# Binding a bacterial peptidyl-tRNA hydrolase with a minibinder

The target is a peptidyl-tRNA hydrolase from Alphaproteobacteria.

Target sequence: MRLYAVLRGDLIMSEGKSNAQAGHAYVDALLLSLTDPDPEIRARAEAYAALRPGTKICLDGGGHARLERLADRFEATGIPCARIVDQGHVEPPHFDGSPVLTALGVGPFLKSDTPRALRRLSMWRGGARGRCAMS

Starting binder sequence: NLSEAAIKKPLAEFVKHFKKFTKGYDADKFGKKLYKLLKKMSPKQLMKMMEKEAKRLIKQGKMPPMAFNDARLLMEDFLYDVFDPQ

Predicted complex (target, then binder):
Amino acid sequence: MRLYAVLRGDLIMSEGKSNAQAGHAYVDALLLSLTDPDPEIRARAEAYAALRPGTKICLDGGGHARLERLADRFEATGIPCARIVDQGHVEPPHFDGSPVLTALGVGPFLKSDTPRALRRLSMWRGGARGRCAMS
Amino acid sequence: NLSEAAIKKPLAEFVKHFKKFTKGYDADKFGKKLYKLLKKMSPKQLMKMMEKEAKRLIKQGKMPPMAFNDARLLMEDFLYDVFDPQ
Repeated sequence: MRLYAVLRGDLIMSEGKSNAQAGHAYVDALLLSLTDPDPEIRARAEAYAALRPGTKICLDGGGHARLERLADRFEATGIPCARIVDQGHVEPPHFDGSPVLTALGVGPFLKSDTPRALRRLSMWRGGARGRCAMS
Repeated sequence: NLSEAAIKKPLAEFVKHFKKFTKGYDADKFGKKLYKLLKKMSPKQLMKMMEKEAKRLIKQGKMPPMAFNDARLLMEDFLYDVFDPQ
């Protein structure tokens, strides 16, 4: 049973900032699933909450447009999805106080039931398209 | 072998979102071209062709340069949805 956060890999975020966005995503995804009209979605959410701790996966979603497409796909298929919008935060170059979509939260799912759209994503390695290039 | 069922929904979604990156470009016509080429070209060849088209649109002022990376991600998702086994 796994809970998923999908973060903006194209944004420069401090470790604390990205951790907080993932935290918001996990919490809101679980709360949405606990209250979903579908009893199977609720049952999975309750089972996940009882694990303490439940497995949490953090993925790199790439950019804003990709997160929007993922969220739209989940909504269209009846999968509750939390959109984490950062507001009022100022941290140049990406955060000027305007709303910024920073993360999605989705799940929990059994590993075998994880949507293909999530399984293809890379693990989170930090902002600005993963930290492959070192100074 | 690609069936019509395997192509139709991913292609419609690609065209819908690719339009959002462009101005004055016939994305529906591009979609019809892609439908024909999906039967003839590999995923790697298609990726190169689609990237080349996006670069051409940028030179023509029909796509913002800052949208290029998002367009590439859309192309990757499209090809994954069409060619990658379940």

All structures and effects described here come from a structure prediction model, not from measurement, and real binding may differ.

## Helix 1 and the binder's C-terminus

The first step, F21->V + Q86->L, is predicted to impair binding severely. In the parent, which is the best design so far and here the starting binder, F21 of helix 1 rests against the target's A65, while the terminal Q86 only grazes the target's R116. The model cannot place the variant reliably. Valine may be too short to replace the aromatic ring, but the two mutations are not separated here, and neither is kept.

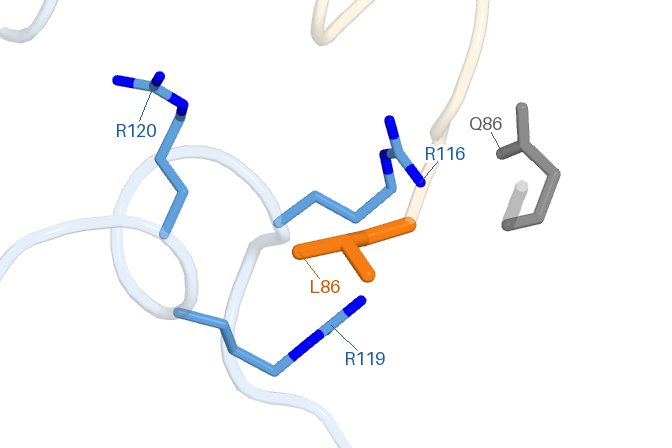
Q86->L near the target's R116, R119 and R120, overlaid on the parent's pose, with the old side chain gray, the new one orange and target residues blue. Only one of the repeated predictions is pictured each time, with dashes for its possible hydrogen bonds; the text counts only contacts that most of the models share.

Step 2 makes E13->D, also in helix 1, and predicted binding falls sharply. The parent's E13 forms a salt bridge with the target's R73, whereas the variant has no dependable binding pose. Aspartate keeps the charge but is one methylene shorter, which suggests that reach matters here.

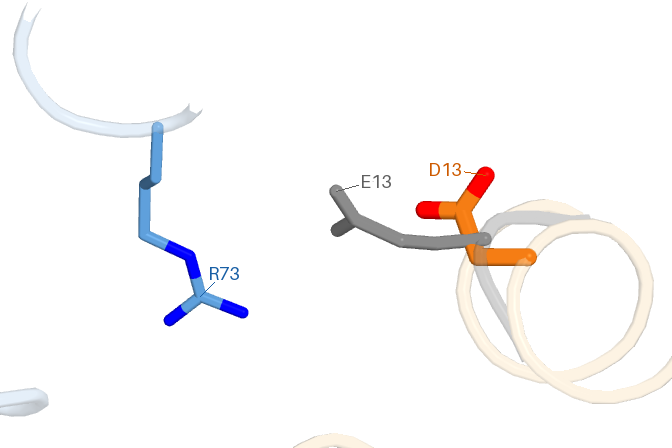
E13->D beside the target's R73.

## Helix 4 and the target's arginines

In step 3, L74->Q is predicted to weaken binding greatly. L74, in the binder's helix 4, lies against the target's R69, and with glutamine the docking becomes uncertain. Arginine carries its charge at the end of a hydrocarbon stem, so it can make nonpolar contacts too. Leucine may suit that surface better than an amide does.

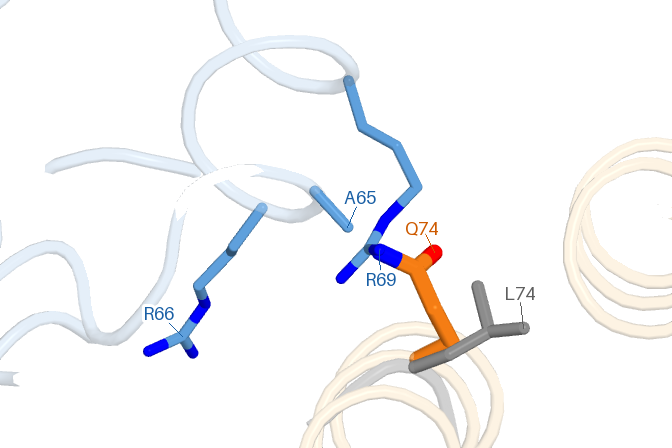
L74->Q overlaid on the parent's pose, with the target's A65, R66 and R69.

A large predicted loss follows from D81->G in step 4. The parent's D81 pairs with the target's R73, so this arginine is met by acids from both helix 1 and helix 4. The variant finds no trustworthy pose. Glycine removes the carboxylate and also tends to loosen helices, and either effect could contribute.

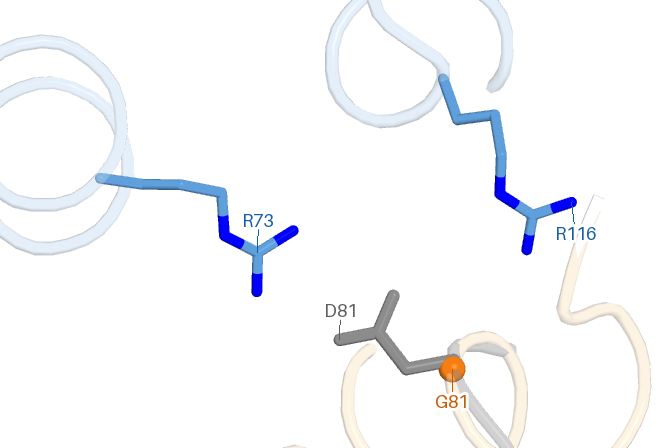
D81->G overlaid on the parent's pose, near the target's R73 and R116.

Step 5 combines D70->N + D77->Q, which is predicted to impair binding heavily. Both positions are in helix 4, where D70 touches the target's A65 and D77 forms salt bridges with its R66, R69 and R120. Amides can still make hydrogen bonds but cannot offset that concentration of positive charge. This may be why the variant's placement is unreliable, although the step does not show each mutation's share.

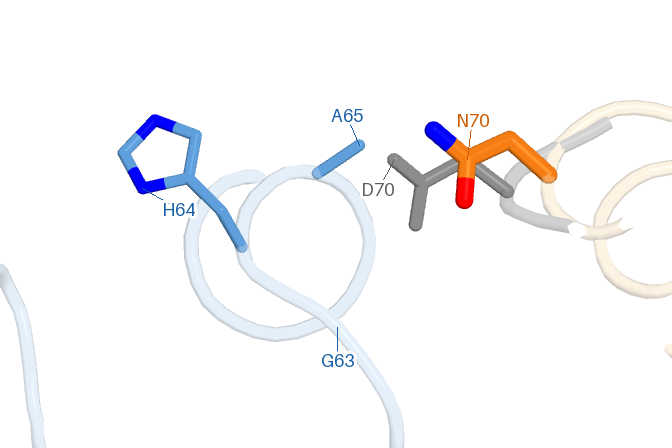
D70->N overlaid on the parent's pose, with the target's G63, H64 and A65.

With E13->R + D84->N, step 6 gives far weaker predicted binding. The first mutation puts a positive charge where the parent has an acid paired with the target's R73. The second neutralizes D84, a residue in the binder's C-terminal loop that hydrogen-bonds to the backbone of the target's R116. No convincing complex emerges. Repulsion between arginines is plausible, but the loop mutation may also count.

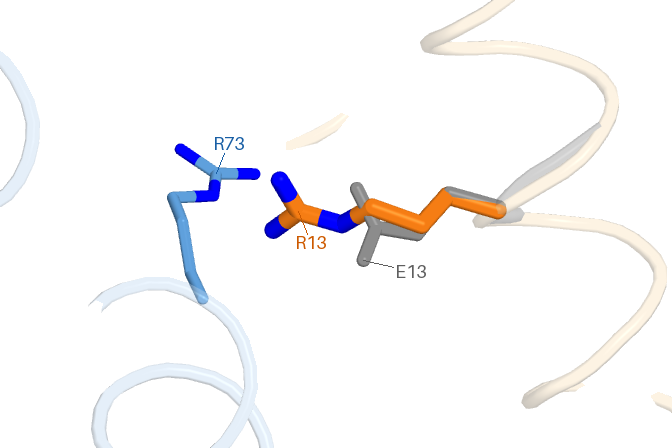
E13->R overlaid on the parent's pose, beside the target's R73.

Step 7 tries E13->L alone, and it too is predicted to impair binding markedly. Leucine suits a helix but cannot form the salt bridge to the target's R73, and the pose is again uncertain. Together with the aspartate and arginine variants, this suggests that binder position 13 needs both the charge and the length of glutamate.

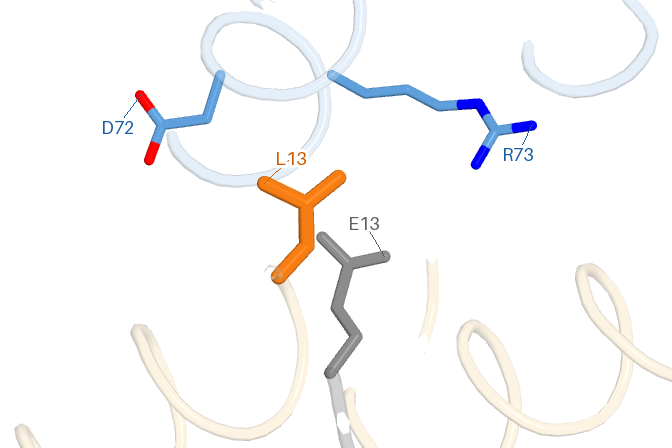
E13->L with the target's D72 and R73.

For Y80->E + Q86->H in step 8, the model predicts a steep drop in binding. The parent's Y80, in helix 4, lies against the target's R116 and R120 and hydrogen-bonds to the backbone of R116, which the binder's Q86 merely brushes. The variant cannot be docked with any assurance. An acid might seem a natural partner for arginines, but it lacks tyrosine's broad ring. That loss is a likely cause, though the histidine's effect is unknown.

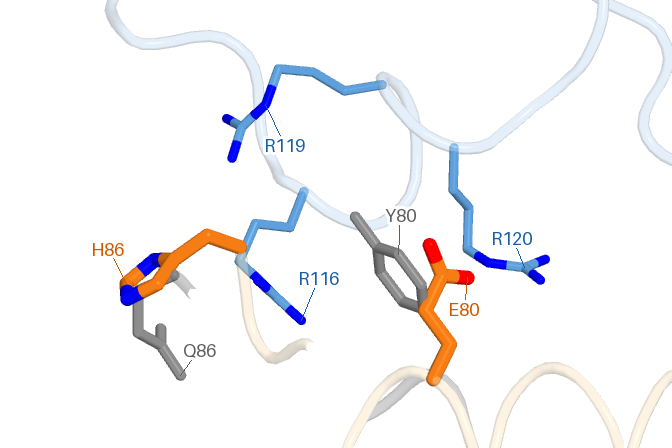
Y80->E + Q86->H overlaid on the parent's pose, with the target's R116, R119 and R120.

## Around the target's glycine loop and A65

Step 9 isolates D70->N, and the predicted impairment is large. The parent's D70 simply sits against the target's A65, yet an amide of almost the same shape leaves the pose unresolved. That contact does not explain the result. One possibility is that the negative charge is favorable near the start of the target's helix, where backbone NH groups are exposed. This mutation alone is thus enough to produce a loss like that of step 5, leaving the effect of D77->Q open.

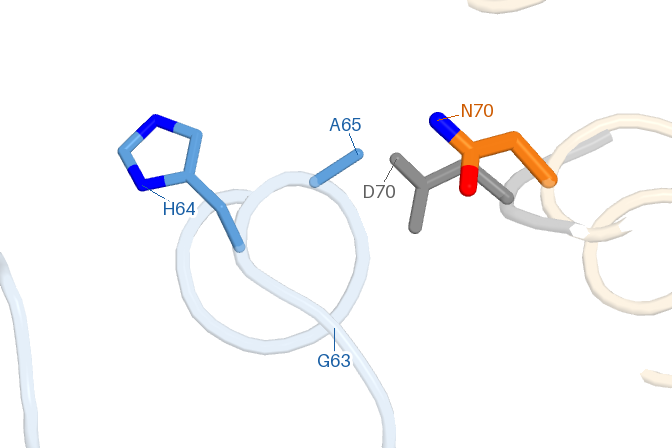
D70->N overlaid on the parent's pose, next to the target's G63, H64 and A65.

In step 10, D70->E + E76->K is predicted to impair binding substantially. Glutamate lengthens the side chain that meets the target's A65. Lysine reverses the charge of a helix 4 residue that only skims the target's R120. The variant has no reliable placement, which could reflect a poor fit at position 70, added positive charge near the target's arginines, or both.

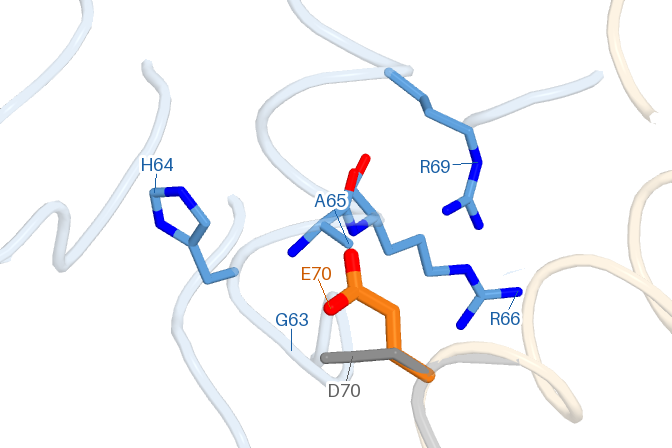
D70->E overlaid on the parent's pose, among the target's G63, H64, A65, R66 and R69.

Step 11 introduces K9->A + L73->E, which is predicted to improve binding greatly. Position 9, in the binder's helix 1, has no consistent contact with the target before or after. In helix 4, L73 lies against the target's G62 and R66. E73 preserves those contacts and adds a hydrogen bond to the backbone of the target's G63.

A glycine-rich loop leaves its backbone accessible to a carboxylate, and the nearby R66 should make an acid welcome. The new bond is therefore an attractive explanation. However, removing the lysine also makes the binder less positive and may steady its helix, so neither mutation can take sole credit. Both are carried forward in the new parent.

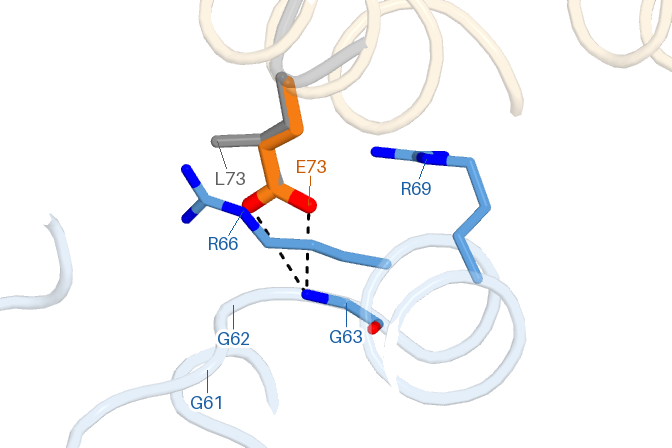
L73->E with the target's G61, G62, G63, R66 and R69.

## The C-terminal loop and helix 4

D84->E, in step 12, is predicted to improve binding further. Like aspartate before it, E84 hydrogen-bonds to the backbone of the target's R116, and now the binder's P85 does so as well. The longer side chain may let the loop settle closer to the target while keeping its charge. This mutation joins the previous two in the parent.

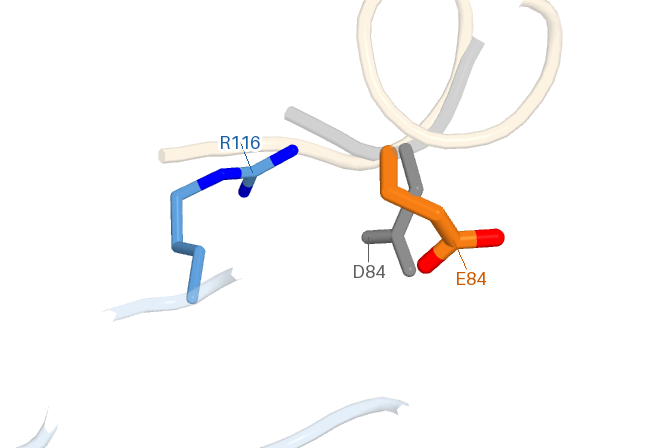
D84->E beside the target's R116.

Step 13 pairs D70->F + E84->Q, and predicted binding is much poorer. The binder's F70 still meets the target's A65, but Q84 loses the hydrogen bond to the target's R116 backbone and retains only a glancing contact. Each mutation removes a negative charge facing a basic target. The weakened loop contact and the earlier sensitivity of position 70 make both plausible contributors, and the parent stays unchanged.

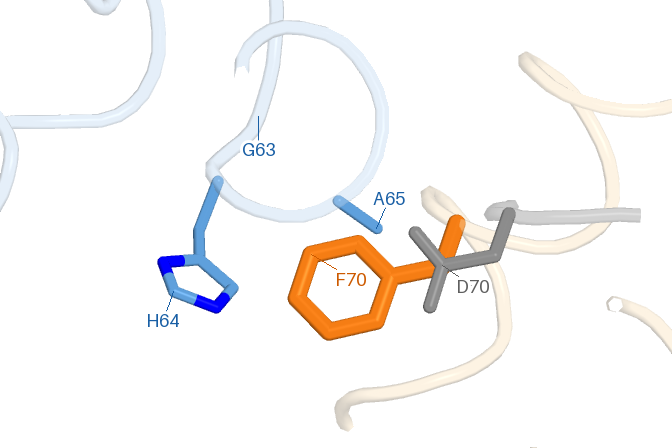
D70->F with the target's G63, H64 and A65.

A severe impairment of binding is predicted for D70->E + D77->P in step 14. The parent's contacts, from D70 to the target's A65 and from D77 to its R66, R69 and R120, give way to an indeterminate pose. Proline removes the central carboxylate and, lacking a backbone NH, probably distorts helix 4. The glutamate at position 70 again comes with a second mutation, so its own cost is unknown.

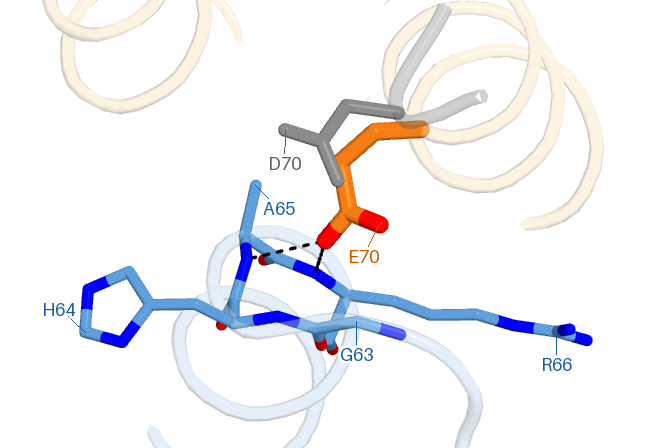
D70->E near the target's G63, H64, A65 and R66.

Step 15, E73->P + Q86->S, is predicted to impair binding strongly. The binder's P73 loses the contact with the target's G62 and the hydrogen bond to G63, and scarcely reaches R66. Q86, which in this parent rests against the target's R116, becomes a serine that only brushes it.

The changes spread further. The binder's D70 leaves the target's A65, and its E76 loses a salt bridge that the parent makes with R66. New salt bridges, from the binder's E13 to the target's R69 and from its K16 to the target's D72, do not compensate. The pattern fits a proline disturbing helix 4 and shifting the binder, though the serine may add to the loss.

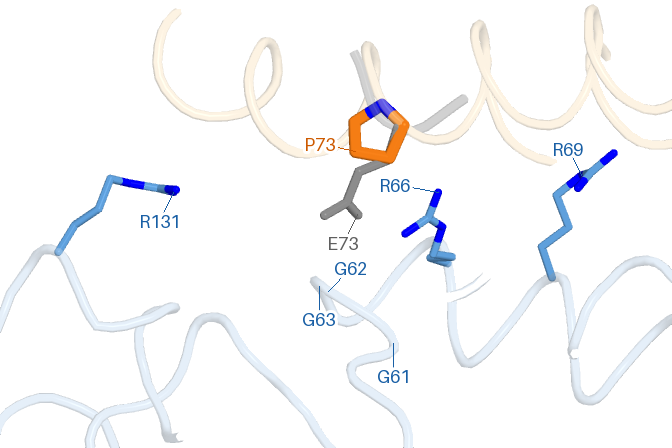
E73->P with the target's G61, G62, G63, R66, R69 and R131.

## Nonpolar contacts with the target's R69 and A65

In step 16, L74->E brings a large predicted loss of binding. The binder's E74 replaces leucine's nonpolar contact with a salt bridge to the target's R69, and its D77 comes to lie against the target's R120. Meanwhile the binder's D81 abandons the target's R73 for R116 and R120, and D70 loses touch with A65. The extra ion pairs thus come with a rearranged interface. Since glutamine also fares badly at position 74, leucine's nonpolar bulk seems to help hold helix 4 in register.

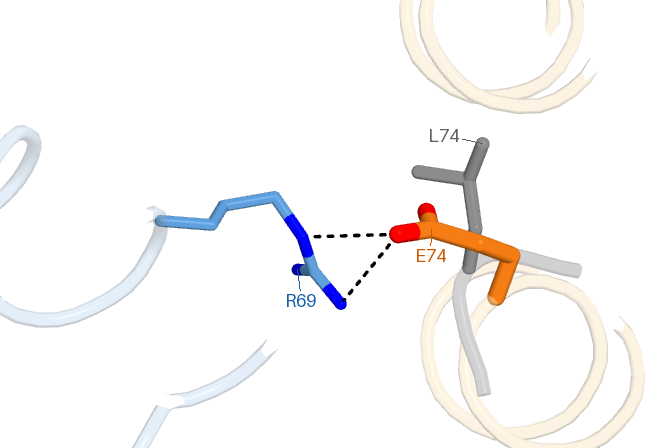
L74->E beside the target's R69.

F21->I, in step 17, is predicted to impair binding. The binder's I21 makes no lasting contact with the target, so the contact with A65 disappears, as does the salt bridge from the binder's E13 to the target's R73. Isoleucine, like the valine of step 1, is hydrophobic but shorter than phenylalanine and branched near the backbone. The ring's reach may be what keeps helix 1 seated, and F21 is retained.

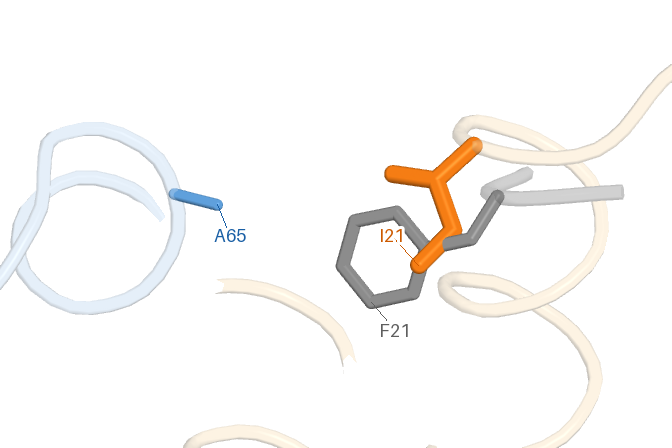
F21->I near the target's A65.

## What the target wants from a binder

The best design overall is the parent from step 12, carrying K9->A + L73->E + D84->E. Its interface is modelled with confidence, and its predicted binding is far better than that of the starting binder.

Final binder sequence: NLSEAAIKAPLAEFVKHFKKFTKGYDADKFGKKLYKLLKKMSPKQLMKMMEKEAKRLIKQGKMPPMAFNDARELMEDFLYDVFEPQ

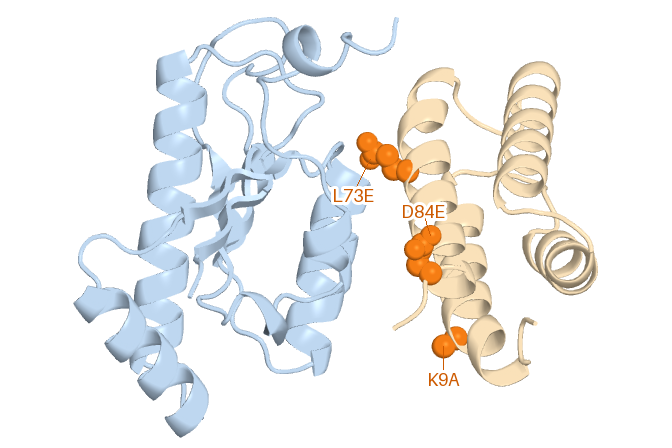
The whole final complex, with the target pale blue, the binder pale orange and the side chains that differ from the start as orange spheres.

The predictions favor a binder that meets this arginine-rich surface with precisely placed acids. In helix 4, D77 engages the target's R66, R69 and R120, and E76 pairs with R66. The binder's D81 and E13 share the target's R73, with position 13 preferring the full length of glutamate. Other acids reach the target's backbone: E73 at G63, and E84, helped by P85, at R116. Aspartate remains the favored residue at binder position 70, beside the target's A65.

Among these charges, the predictions favor keeping nonpolar and aromatic surfaces: the binder's F21 against the target's A65, L74 against R69, and Y80 against R116 and R120. The binder's H17 and Q86 also lie against R69 and R116, respectively, although H17 is untested and Q86 is never mutated alone.

The predictions argue against shortening F21, making L74 polar, and removing the charge at binder positions 13, 70 or 81. Charge reversals and prolines in helix 4 also look unfavorable, though they appear only in paired mutations. An added acid looks most promising where it preserves the existing contacts and gains a bond, and unpromising where it displaces a nonpolar contact that helps position the binder.